# Mutating a minibinder against a UspA domain

The target was a UspA domain-containing protein: MKTILLPTDFSKNSINAIKYATELFKNEVCDFYVLNVQKASSFISDDMMSVSTSTTIYSTLIDAAKKSISNIISGIEIKKKNSNHKFHSIVDYDNFIDSINQTSKKHQVDLIVMGTKGASGLKRVLFGSNTARVMQRCNVPVLAIPDGCKFSSLKKIAFTTNHINIFTIEELETLKWLVAFCKSELYILHVADEHHLAQKQMQNMEFFDAYFPNAFHDFIDVNYKDMFDTVHKYLTDNNINLLSMISEKHSFLERLFTRHALETFAFSIDVPFLVMERANEKS

The starting minibinder had 63 residues: DDDDEENEQGYVGITQSIADAFLKQRKAGKLSPALRKAFVRIFKSLVKMSPNPAIIEMLRIIQ

This is the structural model for those sequences.
């Protein structure tokens, strides 16, 4: 039984991510929570509005969002009903991150699946601002689905690390069950950059031998400026179907996406991207 | 391209639900000046996100 959170802004990219999740988990008993977060307060002025006006606007926006979620679910179930899948709709107000965290805690969410492009329609957005914020600030693993990415089998999964930290099994539990569920080949991509510590790599090798004994290992030396290109080339050259990593506080993930703001917008991950949380990053 | 058009059509669906809610309030005689202003703000935001001729026309009528 898996509990999956599916944020949507009703964009094609978010609906594609929902469809991707239903295909990925087609053989699993799942609760899917489709979540929309409204910014209703921006339309109501405290100094000009009565309580009845505010109530009417809030209910209008909630009802419209709930209808749209219902239409998305109906469209999926008309094409193929899955008796193992149960859909729930949630419409919330407030801070998007707070809503994600509250919903995730309440329902013990195992994975968040979201699209990488938002409703703004920007053609070259690598990640929508909400997706990046969820990856950095939420306590649940996030699977980001690229624009137009249809589900295919996950034959090859990569996990990339520069070994700045020693891993625990709790941090990689999502990777472990995903690899087992999909019967994937796992490739550990060891990146040696300026933060490389040979002692930590040796300790992490013992961890991988214990918990991922059938993983393949590839070693890459990169300078700080070439990390995007090196990882992207590896994914392409090795036909990797999904990239995964642990969210390091302000190190590896920040350097992967923030090195060159303009170049980050040009960077396009062609495969789903799984980000798992460090155990100590809740605060 | 096709992705951009589908994205705009998805947003149009929720836009139409809100427009229908506005027309229902108007037909029921429940459209106070404050409620009218709130709907105008909502429609302006929706047009800014995805220009829709039907919603632009709605803005002309409501204003």
């Amino acid at each position: 039984m898996k509990t999956i959170l599916l944020p949507t802004d009703f964009s094609k990219n978010s609906i594609n991510a929902i469809k991707y999740a239903t295909e990925l988990f087609k053989n699993e008993v799942c609760d899917f929570y489709v979540l929309n977060v409204q910014k209703a307060s921006s339309f109501i002025s405290d100094d000009m509005m009565s309580v009845s006006t505010s109530t009417t606007i809030y209910s209008t926006l909630i009802d419209a969002a709930k209808k749209s979620i219902s239409n998305i679910i109906s469209g999926i179930e008309i094409k193929k009903k899955n008796s193992n899948h149960k859909f729930h709709s949630i419409v919330d107000y407030d801070n998007f991150i707070d809503s994600i965290n509250q919903t995730s805690k309440k329902h013990q969410v195992d994975l968040i699946v979201m699209g990488t492009k938002g409703a703004s329609g920007l053609k070259r957005v690598l990640f929508g601002s909400n997706t990046a914020r969820v990856m950095q600030r939420c306590n649940v693993p996030v699977l980001a689905i690229p624009d137009g990415c249809k589900f295919s089998s996950l034959k090859k999964i990569a996990f990339t690390t520069n070994h700045i930290n020693i891993f625990t099994i709790e941090e990689l539990e999502t990777l472990k069950w995903l690899v087992a569920f999909c019967k994937s080949e796992l490739y550990i991509l060891h990146v040696a950059d300026e933060h490389h510590l040979a002692q930590k790599q040796m300790q992490n090798m013992e961890f991988f031998d214990a918990y991922f004994p059938n993983a393949f290992h590839d070693f890459i030396d990169v300078n700080y400026k070439d990390m995007f290109d090196t990882v992207h080339k590896y994914l392409t050259d090795n036909n990797i179907n999904l990239l995964s990593m642990i969210s390091e506080k302000h190190s590896f993930l920040e350097r992967l996406f923030t090195r060159h703001a303009l170049e980050t917008f040009a960077f396009s991950i062609d495969v789903p991207f799984l980000v798992m949380e460090r155990a100590n990053e809740k605060s | 391209d096709d992705d951009d058009e589908e994205n705009e059509q998805g947003y149009v669906g929720i836009t139409q639900s809100i427009a229908d809610a506005f027309l229902k309030q108007r037909k029921a005689g429940k459209l106070s000046p404050a409620l009218r202003k709130a709907f105008v703000r909502i429609f302006k935001s929706l047009v800014k996100m995805s220009p829709n001729p039907a919603i632009i026309e709605m803005l002309r009528i409501i204003q």

Two binder helices met the site. Helix 1 lay against target F10, in a loop, and target K12, T56, T60 and A64, in helices. Helix 2 covered a largely hydrophobic patch around target F43, I57 and L61. All structures and effects on binding described here were predicted by a model, not measured in a lab.

## The middle of helix 1

The first mutant, I14F, replaced an isoleucine that rested against target F10 and A64. The predicted effect was strongly positive, and the mutation was kept. Phenylalanine held both contacts and reached target A65 and S68, while its backbone hydrogen-bonded to that serine. Binder I18 also gained target T60. The larger ring probably filled space that isoleucine had left open.

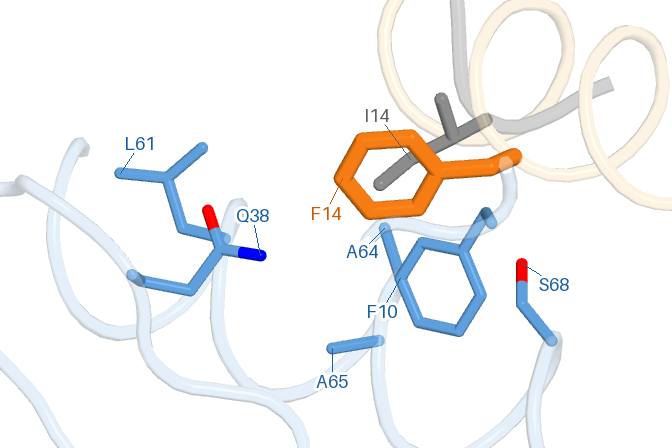
I14F, with the old side chain in gray, the new one in orange, and target residues including F10, A64, A65 and S68 in blue. The close-ups each come from a single predicted structure, whose polar contacts are dashed; the text goes by what most predictions agree on, which may be fewer bonds.

## Charged positions at the edges

D3A+R41H changed an aspartate paired with target K79 and an arginine that touched target F43 and hydrogen-bonded to target S45. Predicted binding stayed level with the best design so far, so neither was adopted. Both new residues only grazed the target, suggesting that the original contacts had added little.

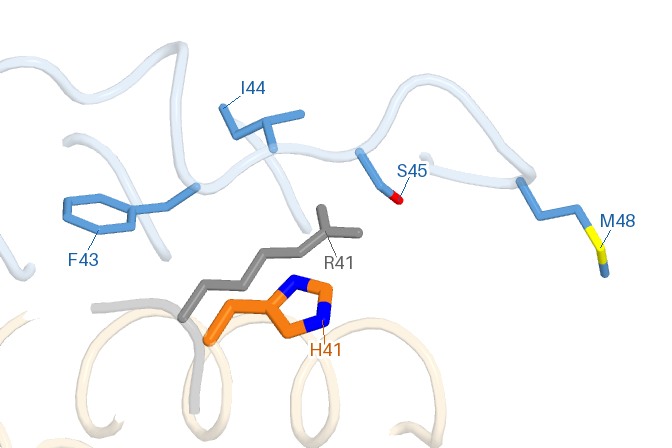
R41H beside target F43, S45 and M48.

D3W put a bulky ring in place of the same aspartate and its salt bridge to target K79. The model saw no real difference, and D3 stayed. Tryptophan found no lasting partner, and the lost bridge may have been cheap because water competes well for exposed charges.

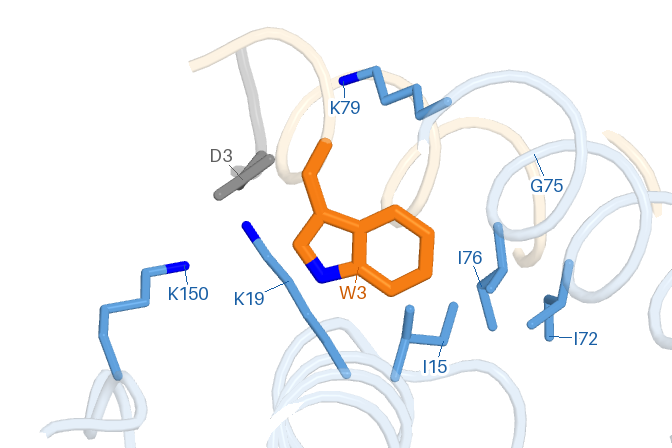
D3W near target K19, K79 and K150.

## The face toward target F10 and A64

F14W enlarged the ring lying against target F10, A64, A65 and S68. It was expected neither to help nor to hurt, and phenylalanine remained. Tryptophan gave up target A65 and the hydrogen bond, while binder I18 lost target T60 and A64. Its broader surface may have offset those losses.

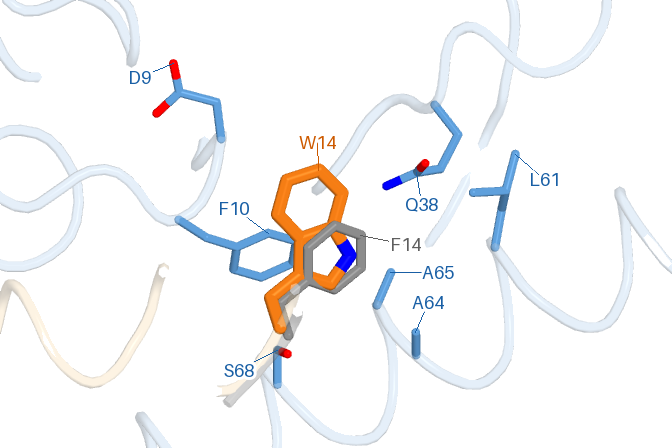
F14W among target F10, A64, A65 and S68.

In I18T+A34I, the original isoleucine touched target T60 and A64, and the alanine just brushed target M48 and T53. This mutant was far less likely to bind, by the model, and was dropped. It could not be placed reliably on the target, so contacts offer no explanation, and either mutation could be responsible.

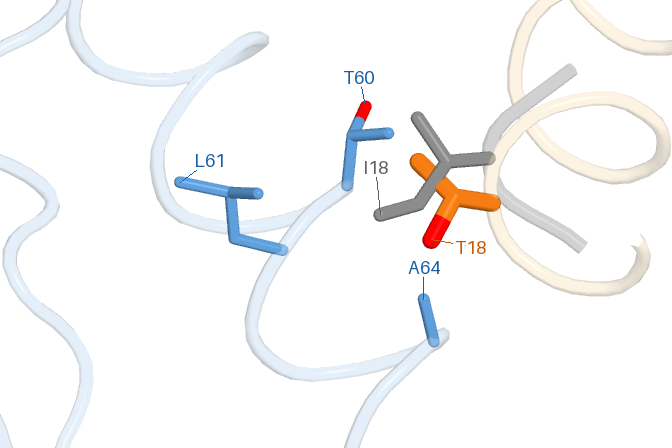
I18T with target T60, L61 and A64.

S17K lengthened a small side chain next to target A64. Expected affinity hardly moved, leaving serine in place. Lysine kept that contact and added target K67, but binder I18 lost target T60. Extra contact between two positive side chains plausibly offered little.

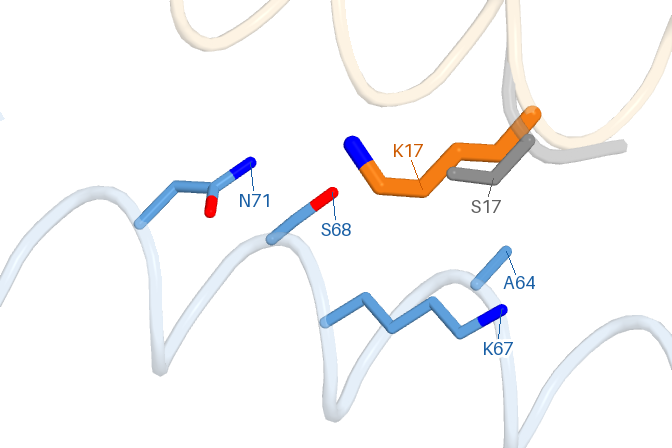
S17K alongside target A64 and K67.

G10V added a side chain where glycine had only skimmed target F10, I15 and S68. The modelled interaction got stronger, and G10V joined I14F in the best design so far. Valine nestled against target F10, I15 and I72, and salt bridges appeared from binder D3 to target K19 and binder E8 to target K12. Covering that hydrophobic cluster was the likely benefit.

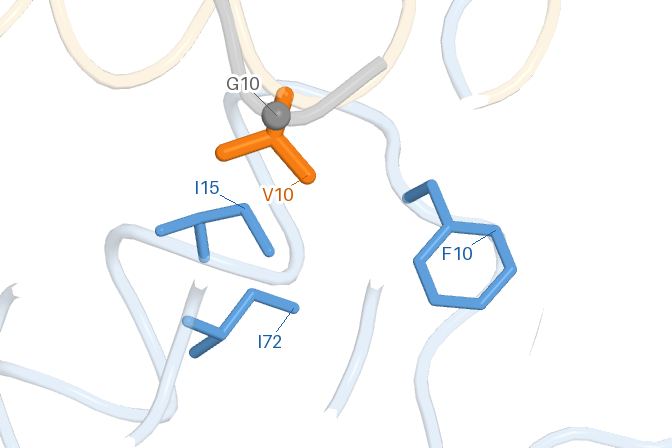
G10V facing target F10, I15 and I72.

F14L+A34R replaced the ring touching target F10, A64, A65 and S68, along with the alanine near target M48 and T53. The predicted effect was negative, and both were discarded. Leucine missed target A65, and binder V10 lost target F10, although arginine reached target M48 and hydrogen-bonded to the backbone of target D47. A preference for aromatics at position 14 would fit all four residues seen there, but A34R may also have contributed.

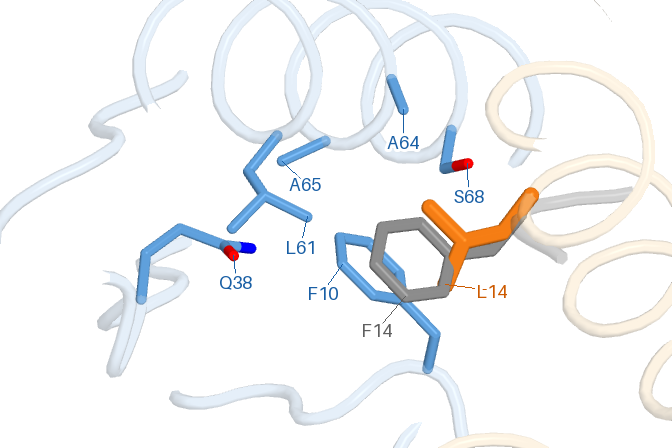
F14L amid target F10, A64, A65 and S68.

## The binder's N-terminus and the loop around target D9

D4Y+E6A removed two acids, the first paired with target K150 and the second with target K19 and K79. Modelled binding was about the same, and the pair was set aside. Tyrosine touched target K12, N13, N16 and G148 and hydrogen-bonded to target D147, while alanine made no consistent contact. The new contacts may have balanced the lost bridges.

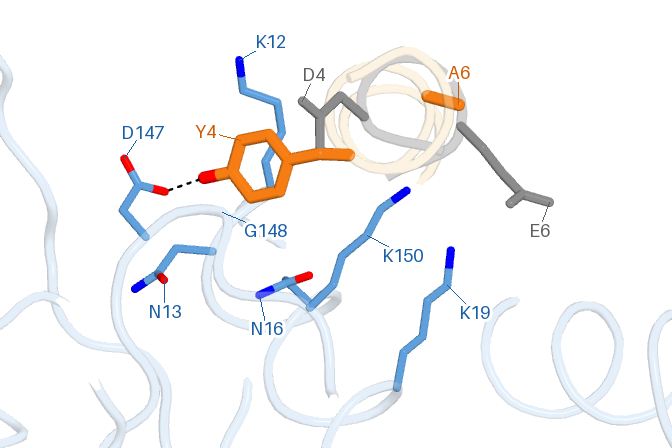
D4Y+E6A near target K12, N16, K19, D147 and K150.

On helix 2, M49S shortened a methionine lying against target D9, S11 and A119. The predicted effect was neutral, so methionine was retained. Serine had no stable hold on the target, and binder K37 lost target M48, which suggests that this packing was dispensable.

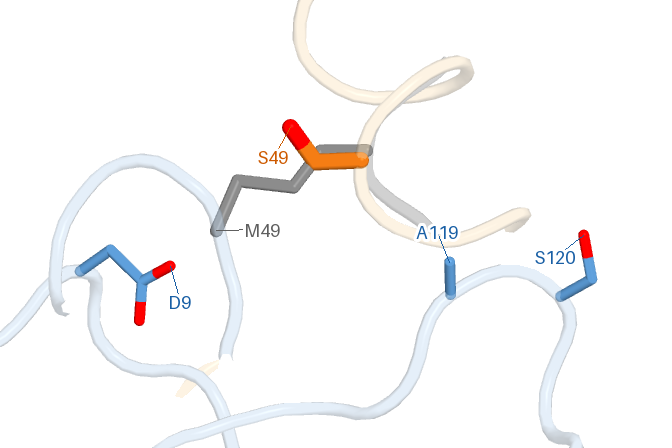
M49S beside target D9, A119 and S120.

D4Y alone again replaced the aspartate paired with target K150. It left expected affinity essentially unchanged and was not carried forward. Tyrosine met target K12, N16 and G148 and again hydrogen-bonded to target D147, as nearby salt bridges rearranged. This end of the binder seemed to have several comparable ways to sit.

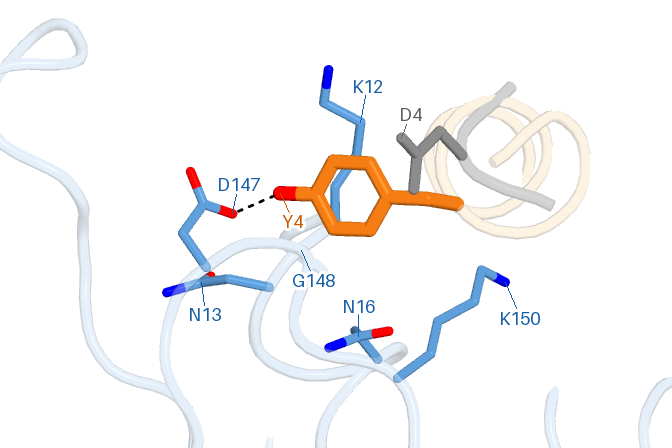
D4Y with target K12, N16, D147 and G148.

Y11L+M49Q changed a tyrosine resting on target F10 and the methionine touching target D9, S11 and A119. Together they were expected to enhance affinity, and both entered the best design so far. Leucine still touched target F10, and glutamine hydrogen-bonded to the backbone of target D9. Either a neater hydrophobic fit or the new bond could explain the gain, since neither mutation was tried alone.

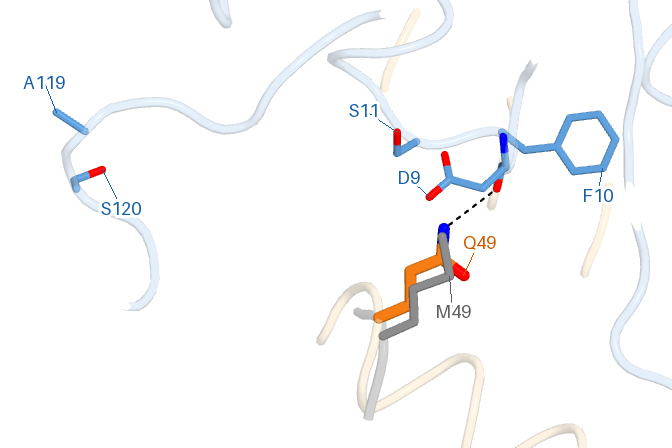
M49Q next to target D9, F10, S11 and A119.

L11S put a small polar residue where that leucine met target F10. The modelled interaction got much weaker, so leucine stayed. Serine hydrogen-bonded to the backbone of target F10, but neither it nor binder V10 packed against that residue any longer. Position 11 apparently needed the nonpolar bulk that tyrosine and leucine both supplied.

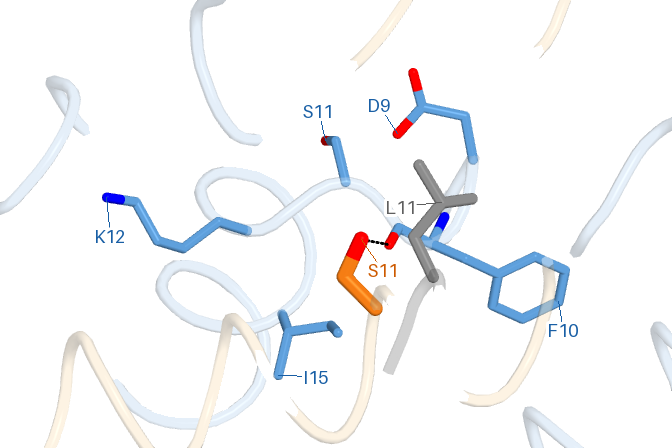
L11S by target F10, S11 and I15.

## The flanks near target K19 and F43

N7V replaced an asparagine that lay against target K12 and I15 and hydrogen-bonded to target K19. The swap was expected to hurt and was rejected. Valine preserved the packing but could not make the hydrogen bond, and salt bridges from binder D3, D4 and K37 were lost. The amide may have helped position this end of helix 1.

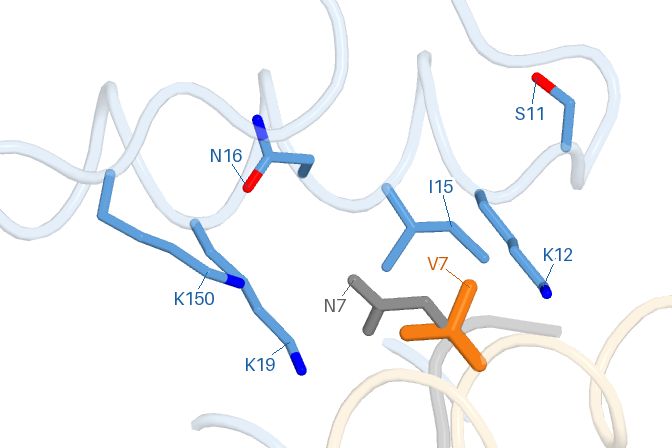
N7V among target K12, I15 and K19.

E8D+I42A trimmed a glutamate in faint contact with target K12 and an isoleucine set against target F43, I57 and L61. Predicted affinity fell sharply, and neither was kept. Aspartate remained marginal, while alanine reached only target F43. Binder L35 also lost target I57, although binder I18 gained target L61. A hydrophobic gap at position 42 is the likelier cause, though no mutant isolated it.

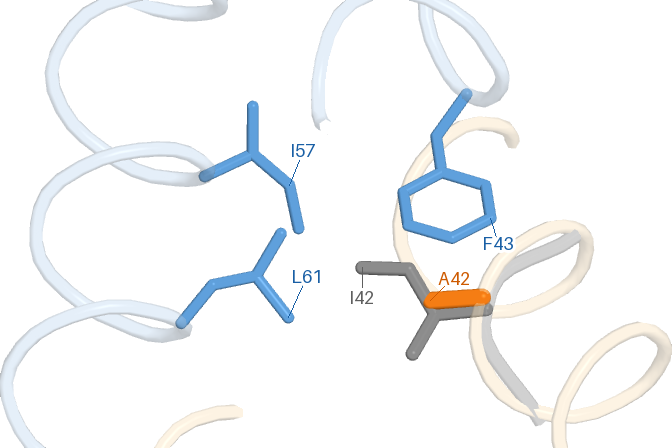
I42A opposite target F43, I57 and L61.

N7W returned to the asparagine that touched target K12 and I15 and bonded to target K19. The model made this mutant much less likely to bind, and N7 remained. Tryptophan held only target I15, and binder K37 lost its bridge to target D47. Like valine it lacked the bond to target K19, and its bulk probably made the fit poorer still.

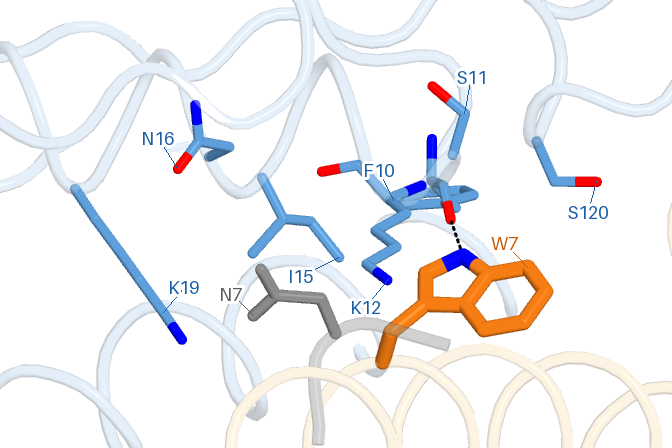
N7W near target K12, I15, N16 and K19.

## What this target wants

The best design overall carried G10V+Y11L+I14F+M49Q. Its interface was confidently modelled, and it was predicted to be far more likely to bind than the start.

Its sequence was: DDDDEENEQVLVGFTQSIADAFLKQRKAGKLSPALRKAFVRIFKSLVKQSPNPAIIEMLRIIQ

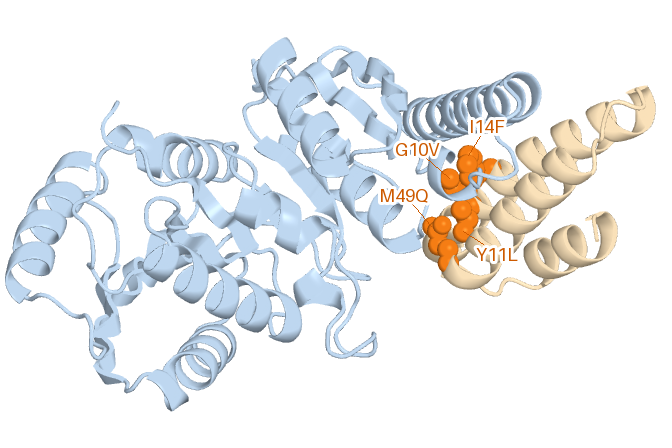
The whole final complex, with the target in pale blue, the binder in pale orange and the side chains changed from the start as orange spheres.

The predictions favor hydrophobic side chains gathered around target F10: valine rather than glycine at binder position 10, a substantial residue such as leucine at 11, and an aromatic ring at 14, where tryptophan offered nothing over phenylalanine. Beside these, they favor a compact asparagine at 7, able to hydrogen-bond to target K19. They also support keeping binder I18 against target T60 and A64, and binder I42 against target F43, I57 and L61, although that evidence came from paired mutations.

Binder positions 3, 4, 6, 17, 41 and 49 tolerated the changes tried, even when salt bridges disappeared. The moves to avoid, by the model, are putting small or polar residues at the central hydrophobic positions and putting hydrophobic ones at position 7.